The binder covers a mostly helical surface of a bacterial DUF4286 family protein, where acidic side chains lie among nonpolar and aromatic ones, with some strand and loop residues alongside. All structures and binding outcomes here come from computation, and none has been measured.

Target sequence: MSDLPEHMLIVTARVDPSVESEWNHWYDAVHLPEILDCPGFLDARRYVTAFDGQREYVTVYRLASPTALDGEIFNARRGWYQFAAHVTATVRAFTALKMETGS

Starting antibody Fv: VH: EVQLVQSGAEVKKPGASVKVSCKASGYTSNSRLSHWVRQAPGQGLEWMGRILFLNGITNYAQKFQGRVTMTRDTSISTAYMELSRLRSDDTAVYYCARSIMEYWGQGTLVTVSS VL: QSVLTQPPSVSEAPRQRVTISCSGSSSNIIGYFDHWYQQLPGKAPKLLIYYGNKRPAGVSDRFSGSKSGTSASLAISGLQSEDEADYYCAAWDYKLYTYVFGGGTKLTVL

Here is the predicted structure of the unmutated complex.
Amino acid sequence: MSDLPEHMLIVTARVDPSVESEWNHWYDAVHLPEILDCPGFLDARRYVTAFDGQREYVTVYRLASPTALDGEIFNARRGWYQFAAHVTATVRAFTALKMETGS
Amino acid sequence: EVQLVQSGAEVKKPGASVKVSCKASGYTSNSRLSHWVRQAPGQGLEWMGRILFLNGITNYAQKFQGRVTMTRDTSISTAYMELSRLRSDDTAVYYCARSIMEYWGQGTLVTVSS
Amino acid sequence: QSVLTQPPSVSEAPRQRVTISCSGSSSNIIGYFDHWYQQLPGKAPKLLIYYGNKRPAGVSDRFSGSKSGTSASLAISGLQSEDEADYYCAAWDYKLYTYVFGGGTKLTVL
């Protein structure tokens, strides 16, 4: 529990195989560092799975608060740029659900 | 006001190494990305690489791979660039820049001469 | 030579408009990673335009960025003598896996 984010941004993505290697290099070398440079972005990890012969990628960003997504810097840097026509993605923010235990 | 202050000018002999520092001071909200760019006399700008303060991950331009090392000390908001096996064509002003290169240091002249 | 090609110099009269071009390939200049920097004589570079057309705080709206095809442009209107400087375009080159600068353009205000 202490190692899991209180607030997070989850990005899911599928990418055309024709650009997958270039997209991953760009994502790791350029995009992820530029997003982590934004106010309120504390950490991130990328994950991958293969299902039915297709790869799916997930990026989990730890956020200081949901207001990280309102910043001008983040909103200027987000997106898929030269890869936009090749990437299908979802982007959603989550806040930890308080457990119902009574007190 | 964000200011990036670099270490002073250096004179080196061929084959030596140089380590340039860049300290951020003033107000900075979240500048975790540090770049290094050099400019030889009378020449244009040349990007060398960058380091992310969060985890120390680097990305080096191919030309400098194997000769450049970028490090940081998060406790004093300072980035370092070390260039080894210097030669005369490494004579240049070396700049640090933060974020998307919107904040620049004053530059450090490194002269390599025999 | 630079992967990003700029004219070595341009000139124009005060209060007029000038455009500085930056030519690249489909791999590096098109999109949201093209930046423009101004370098006054003896000074560090200063960011003028980022991600193609955005201005940082404190940069005059006399400066604007645009792109078309594999080229980007910096436009400066209402030219002033203090605009005399070198101007550099920059972009990520995903074939070389590095940021690249153009060769720079010296602007003279006559």
């Amino acid at each position: 529990m202490s190692d899991l984010p209180e607030h997070m941004l989850i990005v899911t993505a599928r990418v055309d195989p024709s650009v997958e290697s270039e997209w991953n290099h760009w994502y790791d070398a350029v995009h992820l560092p530029e997003i982590l440079d934004c106010p309120g972005f504390l950490d991130a990890r990328r994950y991958v799975t293969a299902f039915d012969g297709q790869r799916e990628y997930v990026t989990v960003y730890r956020l200081a608060s949901p207001t990280a997504l309102d910043g001008e810097i983040f909103n200027a840097r987000r997106g898929w740029y030269q890869f936009a026509a090749h990437v299908t993605a979802t982007v959603r923010a989550f806040t930890a659900l308080k457990m119902e235990t009574g007190s | 006001e964000v200011q990036l202050v670099q270490s002073g000018a250096e004179v080196k002999k061929p084959g030596a190494s140089v380590k340039v520092s860049c300290k951020a001071s003033g107000y900075t909200s979240n500048s975790r990305l540090s770049h290094w760019v050099r400019q030889a006399p009378g020449q244009g700008l040349e990007w060398m690489g960058r380091i992310l303060f969060l985890n120390g991950i680097t990305n080096y331009a191919q030309k400098f791979q194997g000769r450049v090392t970028m490090t940081r000390d998060t406790s004093i908001s300072t980035a370092y660039m070390e260039l080894s096996r210097l030669r005369s064509d490494d004579t240049a002003v070396y700049y640090c820049a933060r974020s998307i290169m919107e904040y620049w240091g004053q530059g450090t002249l490194v002269t390599v001469s025999s | 030579q630079s992967v990003l090609t700029q004219p070595p110099s341009v000139s124009e009269a005060p209060r007029q408009r000038v455009t500085i071009s930056c030519s690249g390939s489909s791999s590096n200049i098109i999109g949201y990673f093209d930046h423009w920097y101004q370098q006054l004589p003896g000074k560090a570079p200063k960011l003028l335009i980022y991600y193609g057309n955005k201005r940082p705080a404190g940069v005059s709206d006399r400066f604007s960025g645009s792109k078309s095809g594999t080229s980007a442009s910096l436009a400066i209107s209402g030219l002033q003598s203090e605009d005399e400087a070198d101007y550099y375009c920059a972009a990520w080159d995903y074939k070389l896996y590095t940021y690249v600068f153009g060769g720079g353009t010296k602007l003279t205000v006559l």

Binder residues carry H: for the heavy chain or L: for the light chain, and target residues have no prefix. Numbering is sequential along each chain. Each mutant is made from, and compared with, the working design, meaning the best so far.

Problem: Is H:L54I/L:K95E worth synthesizing for tighter binding?

Solution: Probably not; predicted binding is about the same, so the working design stays. In CDR-H2, H:L54 rests on L36, whereas isoleucine lies against L42 and D43, apparently an even trade. Position L:95 in CDR-L3 has no lasting target contact with either side chain, though neighbouring L:Y94 loses Q82.

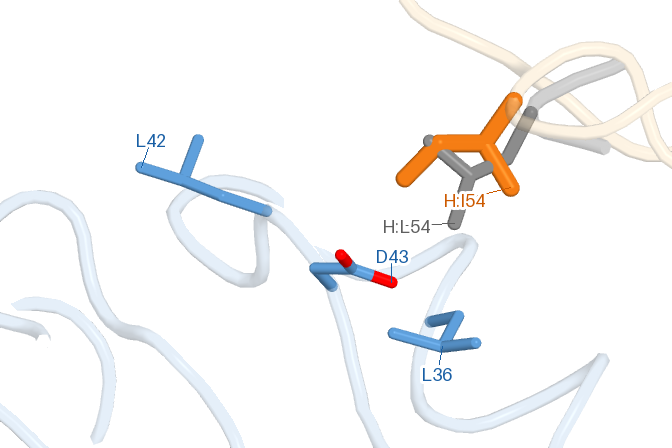
H:L54I is shown with the old side chain in gray, the new one in orange, and target residues L36, L42 and D43 in blue. The close-ups each come from a single predicted structure, whose polar contacts are dashed; only those that persist from model to model count as bonds in the text.

Problem: Could you say whether the binder attaches better after H:S99Y/L:I30P?

Solution: No, it is predicted to attach far less well. H:S99 in CDR-H3 hydrogen-bonds to D37 and R77, while L:I30 in CDR-L1 only grazes Q82. The mutant cannot be placed reliably. Tyrosine may crowd the serine's site, or proline may distort its loop.

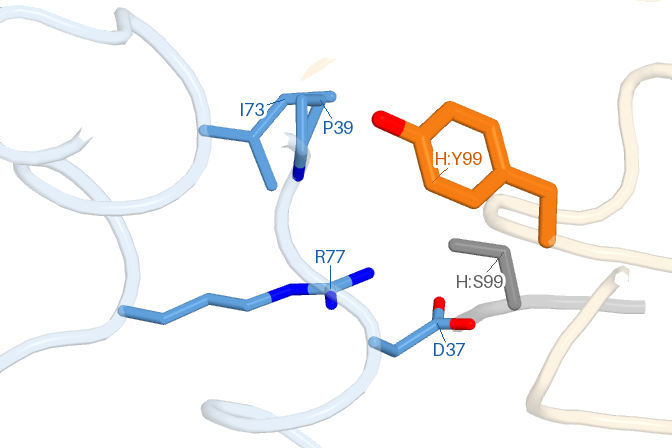
H:S99Y is shown with target residues D37, P39, I73 and R77.

Problem: Say whether H:I100A/L:Y99F raises binding.

Solution: It doesn't; predicted binding falls sharply, and no dependable pose emerges. Beforehand, H:I100 in CDR-H3 merely brushes E34 and R77, and L:Y99 in CDR-L3 makes no consistent contact. These sparse contacts do not explain the loss.

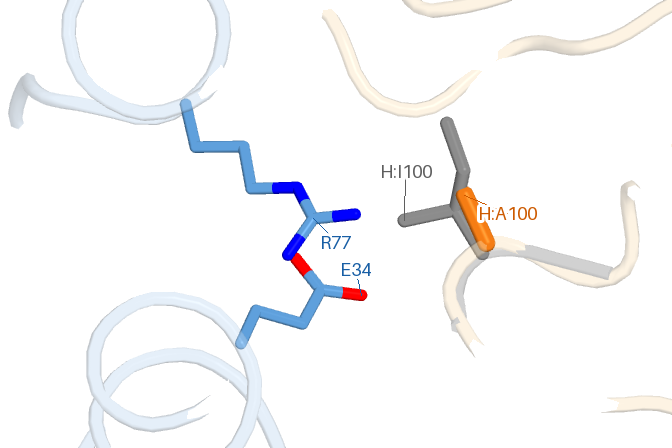
H:I100A is shown with target residues E34 and R77.

Problem: Is H:S31N/H:R32S worth making if the goal is tighter binding?

Solution: Yes, likely; predicted binding improves, and this becomes the working design. In CDR-H1, H:R32 hydrogen-bonds through its backbone to D37 and also bonds to the F41 backbone, whereas serine just skims D37. At H:31, asparagine extends a faint contact with D37 to L36, F41 and L42.

The pose shifts: L:Y32 gains a hydrogen bond to Q82 and L:K54 meets E72, while L:Y51 loses its packing on R77. The benefit may come from this repositioning, and neither mutation can be credited alone.

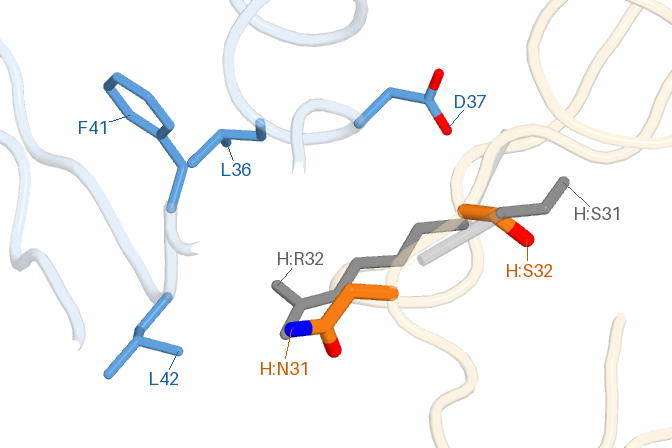
H:S31N/H:R32S is shown with target residues L36, D37, F41 and L42.

Problem: Does the binder attach better after L:G31T?

Solution: Yes, it is predicted to, and the mutation is kept. The CDR-L1 glycine hardly reaches Y81, but threonine packs against both Y81 and Q82, and L:Y51 regains R77. A small side chain plausibly fills vacant space beside this target loop.

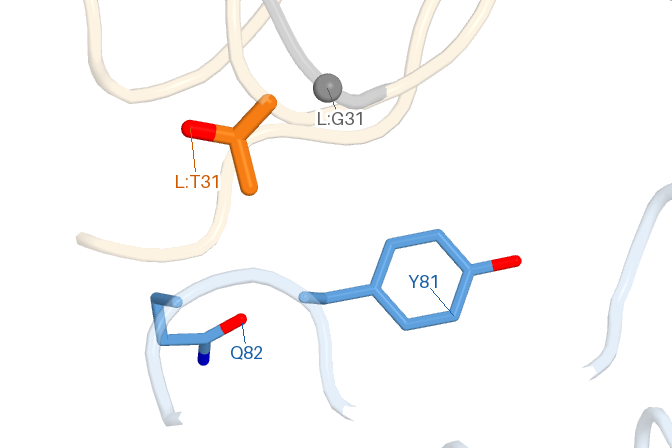
L:G31T is shown with target residues Y81 and Q82.

Problem: Say whether H:L52E/L:K54Q strengthens binding.

Solution: It doesn't; modelled binding is far weaker, with no trustworthy pose. In the working design, H:L52 in CDR-H2 covers P33 and L36, and L:K54 in CDR-L2 lies against E72. Putting a charge on the nonpolar patch could be costly, as could removing a positive charge beside E72.

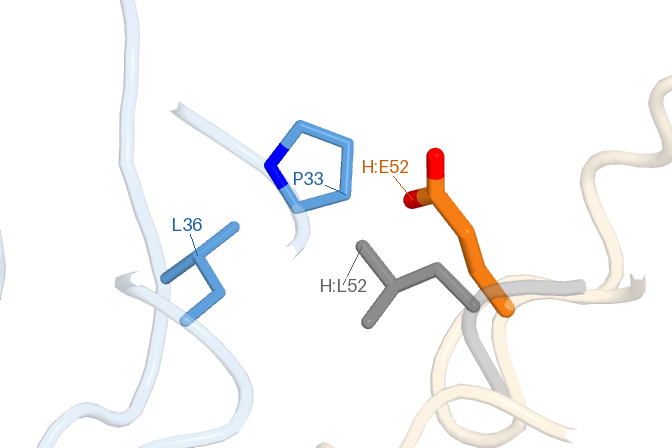
H:L52E is shown with target residues P33 and L36.

Problem: Is H:L54V/L:Y32E worth synthesizing for higher affinity?

Solution: No, it is expected to bind far worse, and its placement is uncertain. Valine shortens the side chain that meets L36. Glutamate replaces a CDR-L1 tyrosine that packs against Y81 and hydrogen-bonds to W26 and Q82, a combination it probably cannot reproduce. This pair does not separate the two effects.

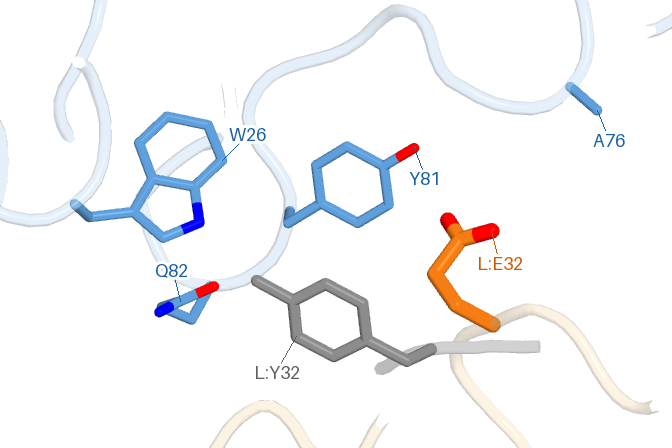
L:Y32E is shown with target residues W26, A76, Y81 and Q82.

Problem: Could you say whether H:I57R improves attachment?

Solution: No, computed attachment is far poorer, without a settled pose. H:I57 in CDR-H2 has no persistent target contact, so lost contacts offer no explanation. Isoleucine may instead support the loop's shape.

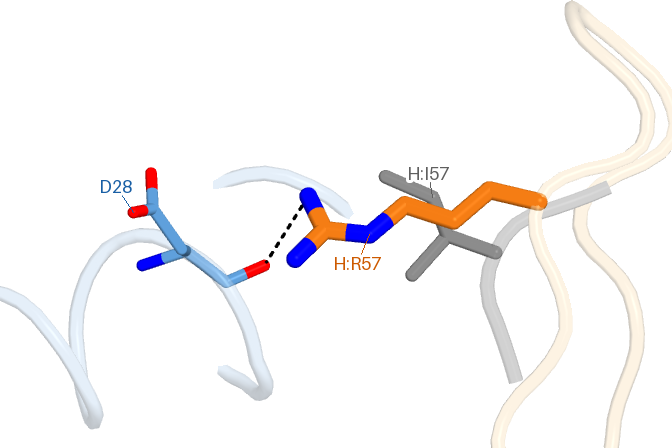
H:I57R is shown with target residue D28.

Problem: Say whether H:S32F/H:S99K raises binding.

Solution: It doesn't; predicted binding drops steeply. Phenylalanine at H:32 only grazes D37, as serine does. At H:99, lysine replaces serine's hydrogen bond to D37 with a salt bridge, packing and a bond to the D37 backbone, while H:I100 loses I73. Accommodating the larger side chains may cost more than the charge pairing returns.

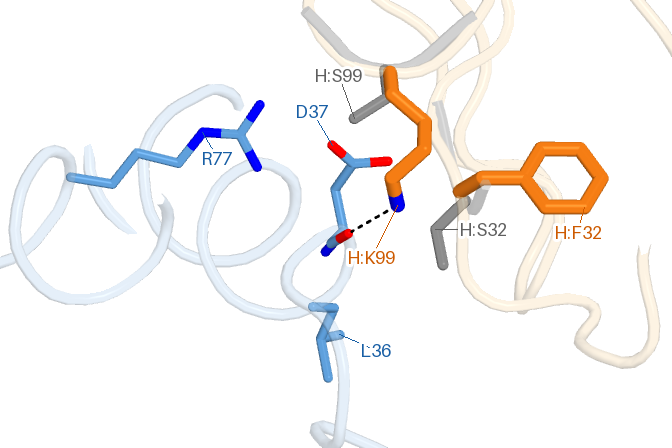
H:S32F/H:S99K is shown with target residues L36, D37 and R77.

Problem: Is H:L54D/H:S99D worth making for tighter binding?

Solution: No, it is predicted to bind far worse and has no reliable pose. One aspartate replaces the leucine against nonpolar L36, and the other replaces the serine bonded to acidic D37. Lost packing and charge repulsion are both plausible causes.

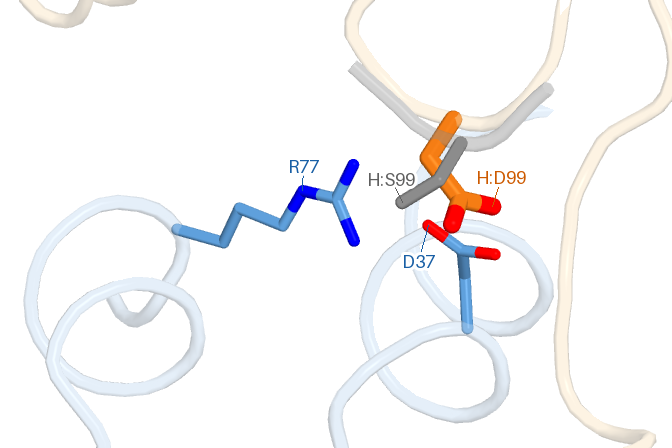
H:S99D is laid onto the working design's pose beside target residues D37 and R77.

Problem: Does the binder attach better after L:I30G/L:Y97F?

Solution: Yes, predicted attachment improves, and both mutations join the working design. In CDR-L3, L:Y97 hydrogen-bonds to H25 and packs against H25 and V30. Phenylalanine gives up that bond but nestles against H25, W26, A29 and V30, suggesting that this largely nonpolar patch suits a plain ring. Position L:30 has no steady contact before or after, though glycine could contribute through loop shape.

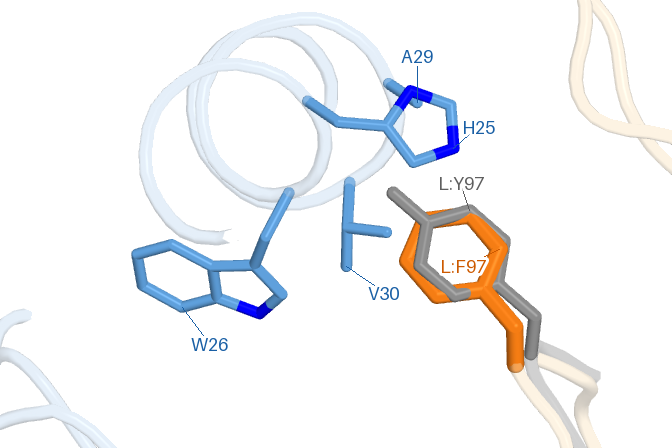
L:Y97F is shown with target residues H25, W26, A29 and V30.

Problem: Say whether H:R50Y/H:I100V increases binding.

Solution: It doesn't; computed binding is far lower, and the pose is unresolved. H:R50 in CDR-H2 lies against E34, forms a salt bridge with it and hydrogen-bonds to the V30 backbone. Tyrosine cannot supply that charge, and valine shortens the side chain resting on I73, so either may contribute.

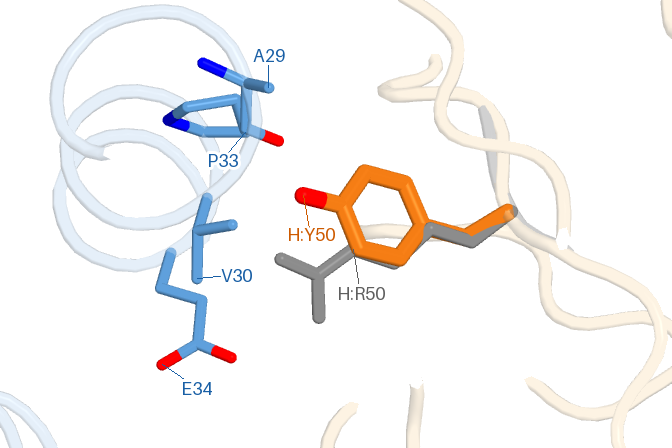
H:R50Y is laid onto the working design's pose beside target residues A29, V30, P33 and E34.

Problem: Is H:S99E worth synthesizing for tighter binding?

Solution: No, it is expected to bind far worse, with no convincing pose. This lone mutation replaces the serine that hydrogen-bonds to D37. Repulsion may play a part, but the tyrosine, lysine and aspartate mutants also fare badly, which is consistent with limited room.

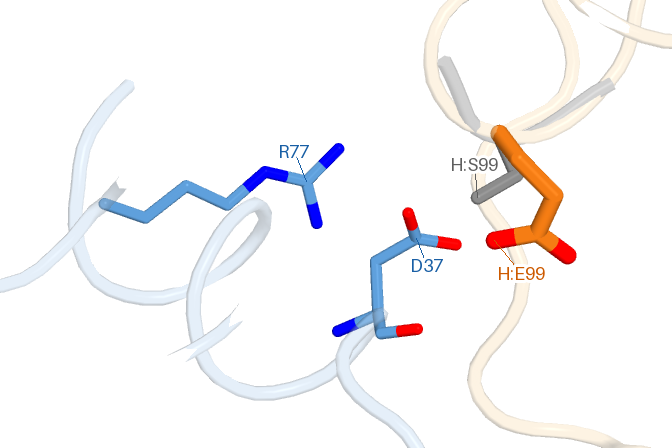
H:S99E is laid onto the working design's pose beside target residues D37 and R77.

Problem: Could you say whether the binder attaches better after H:L54V/L:K54Y?

Solution: No, it is predicted to attach about as before, so neither mutation is kept. Valine trades packing on L36 for glancing contact with L36 and L42, tyrosine meets E72 as lysine does, and H:L33 loses P33. Valine's tolerance here suggests that L:Y32E is the costlier half of H:L54V/L:Y32E.

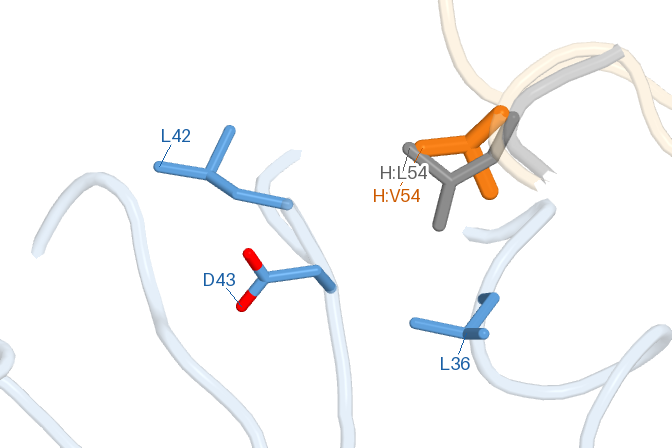
H:L54V is shown with target residues L36, L42 and D43.

Problem: Say whether H:L33Y/L:Y50S raises binding.

Solution: It doesn't; modelled binding falls heavily, and the mutant cannot be positioned with confidence. H:L33 in CDR-H1 sits against P33, E34 and D37, its backbone bonded to D37. Framework residue L:Y50 hydrogen-bonds to E72 and covers E72 and I73. Tyrosine may be too bulky for the first site, and serine too small for the second.

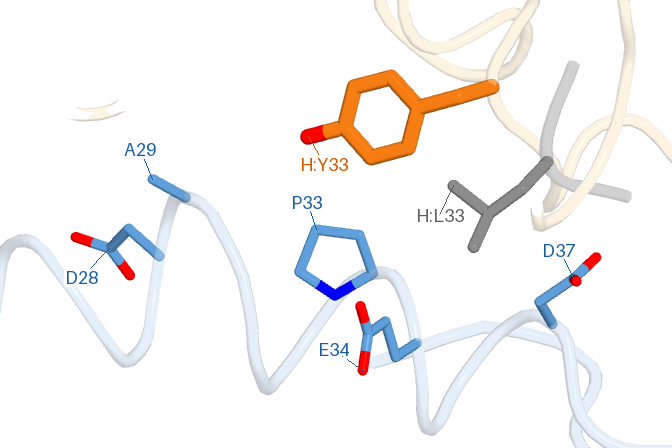
H:L33Y is shown with target residues D28, A29, P33, E34 and D37.

Problem: Is H:S32H/H:S99E worth making for higher affinity?

Solution: No, predicted binding is far worse, with no clear pose. H:S32 has only a light contact with D37, whereas H:S99 hydrogen-bonds to it. H:S99E already causes a large drop alone, and histidine does not rescue it.

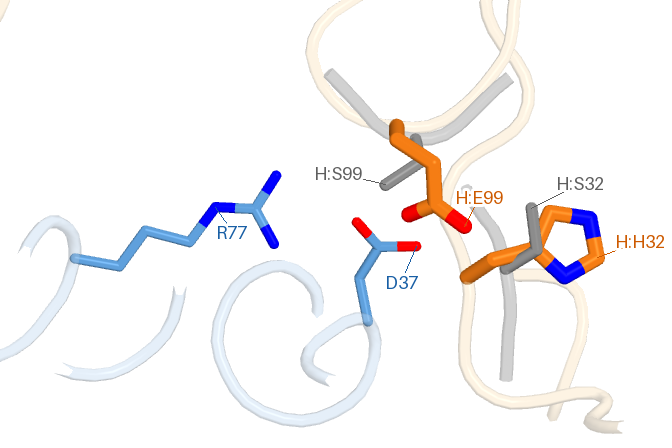
H:S32H/H:S99E is laid onto the working design's pose beside target residues D37 and R77.

Problem: Does the binder attach better after H:L33Y/H:L52I?

Solution: No, it is predicted to attach far less well. Tyrosine at H:33 keeps P33 but loses E34 and D37, including the backbone hydrogen bond. Isoleucine at H:52 keeps P33 but loses L36, and H:L54 also leaves L36. H:R50 moves its hydrogen bond from the backbone of V30 to that of A29 and stops packing on E34. The leucines' shapes seem to suit this helix, though neither mutation is tested alone.

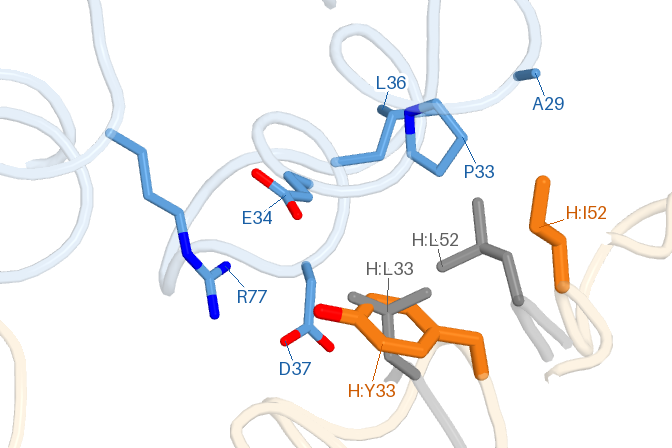
H:L33Y/H:L52I is shown with target residues A29, P33, E34, L36, D37 and R77.

The best design overall carries H:S31N/H:R32S/L:I30G/L:G31T/L:Y97F. It is predicted to bind far better than the start, with a confidently modelled interface.

Final sequences: VH: EVQLVQSGAEVKKPGASVKVSCKASGYTSNNSLSHWVRQAPGQGLEWMGRILFLNGITNYAQKFQGRVTMTRDTSISTAYMELSRLRSDDTAVYYCARSIMEYWGQGTLVTVSS VL: QSVLTQPPSVSEAPRQRVTISCSGSSSNIGTYFDHWYQQLPGKAPKLLIYYGNKRPAGVSDRFSGSKSGTSASLAISGLQSEDEADYYCAAWDYKLFTYVFGGGTKLTVL

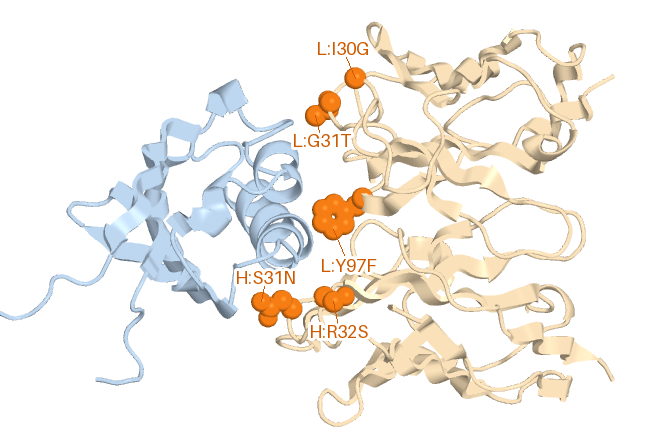
The final complex shows the target in pale blue and the binder in pale orange, with side chains that differ from the start as orange spheres.

Along the helix bearing E34 and D37, the predictions favor a positive H:R50 against E34, a small hydrogen-bonding H:S99 at D37, and leucines at H:33 and H:52 around P33. Position H:54, near L36, accepts several aliphatic side chains, and polar H:N31 bonds to the F41 backbone in the final model.

From the light chain, they favor mainly aromatic surfaces: L:F97 and L:W92 around V30, L:Y32 and L:Y94 at the Y81–Q82 loop alongside compact L:T31, and L:Y50 and L:Y51 along E72–R77, where nonpolar H:I100 meets I73.

The predictions argue against larger or charged residues at H:99 and arginine at H:57. On the less certain evidence of paired mutations, they also disfavor acids at the packing positions, tyrosine at H:33, shortening H:I100, and losing H:R50 or L:Y50. Close fit appears to matter more here than an added salt bridge.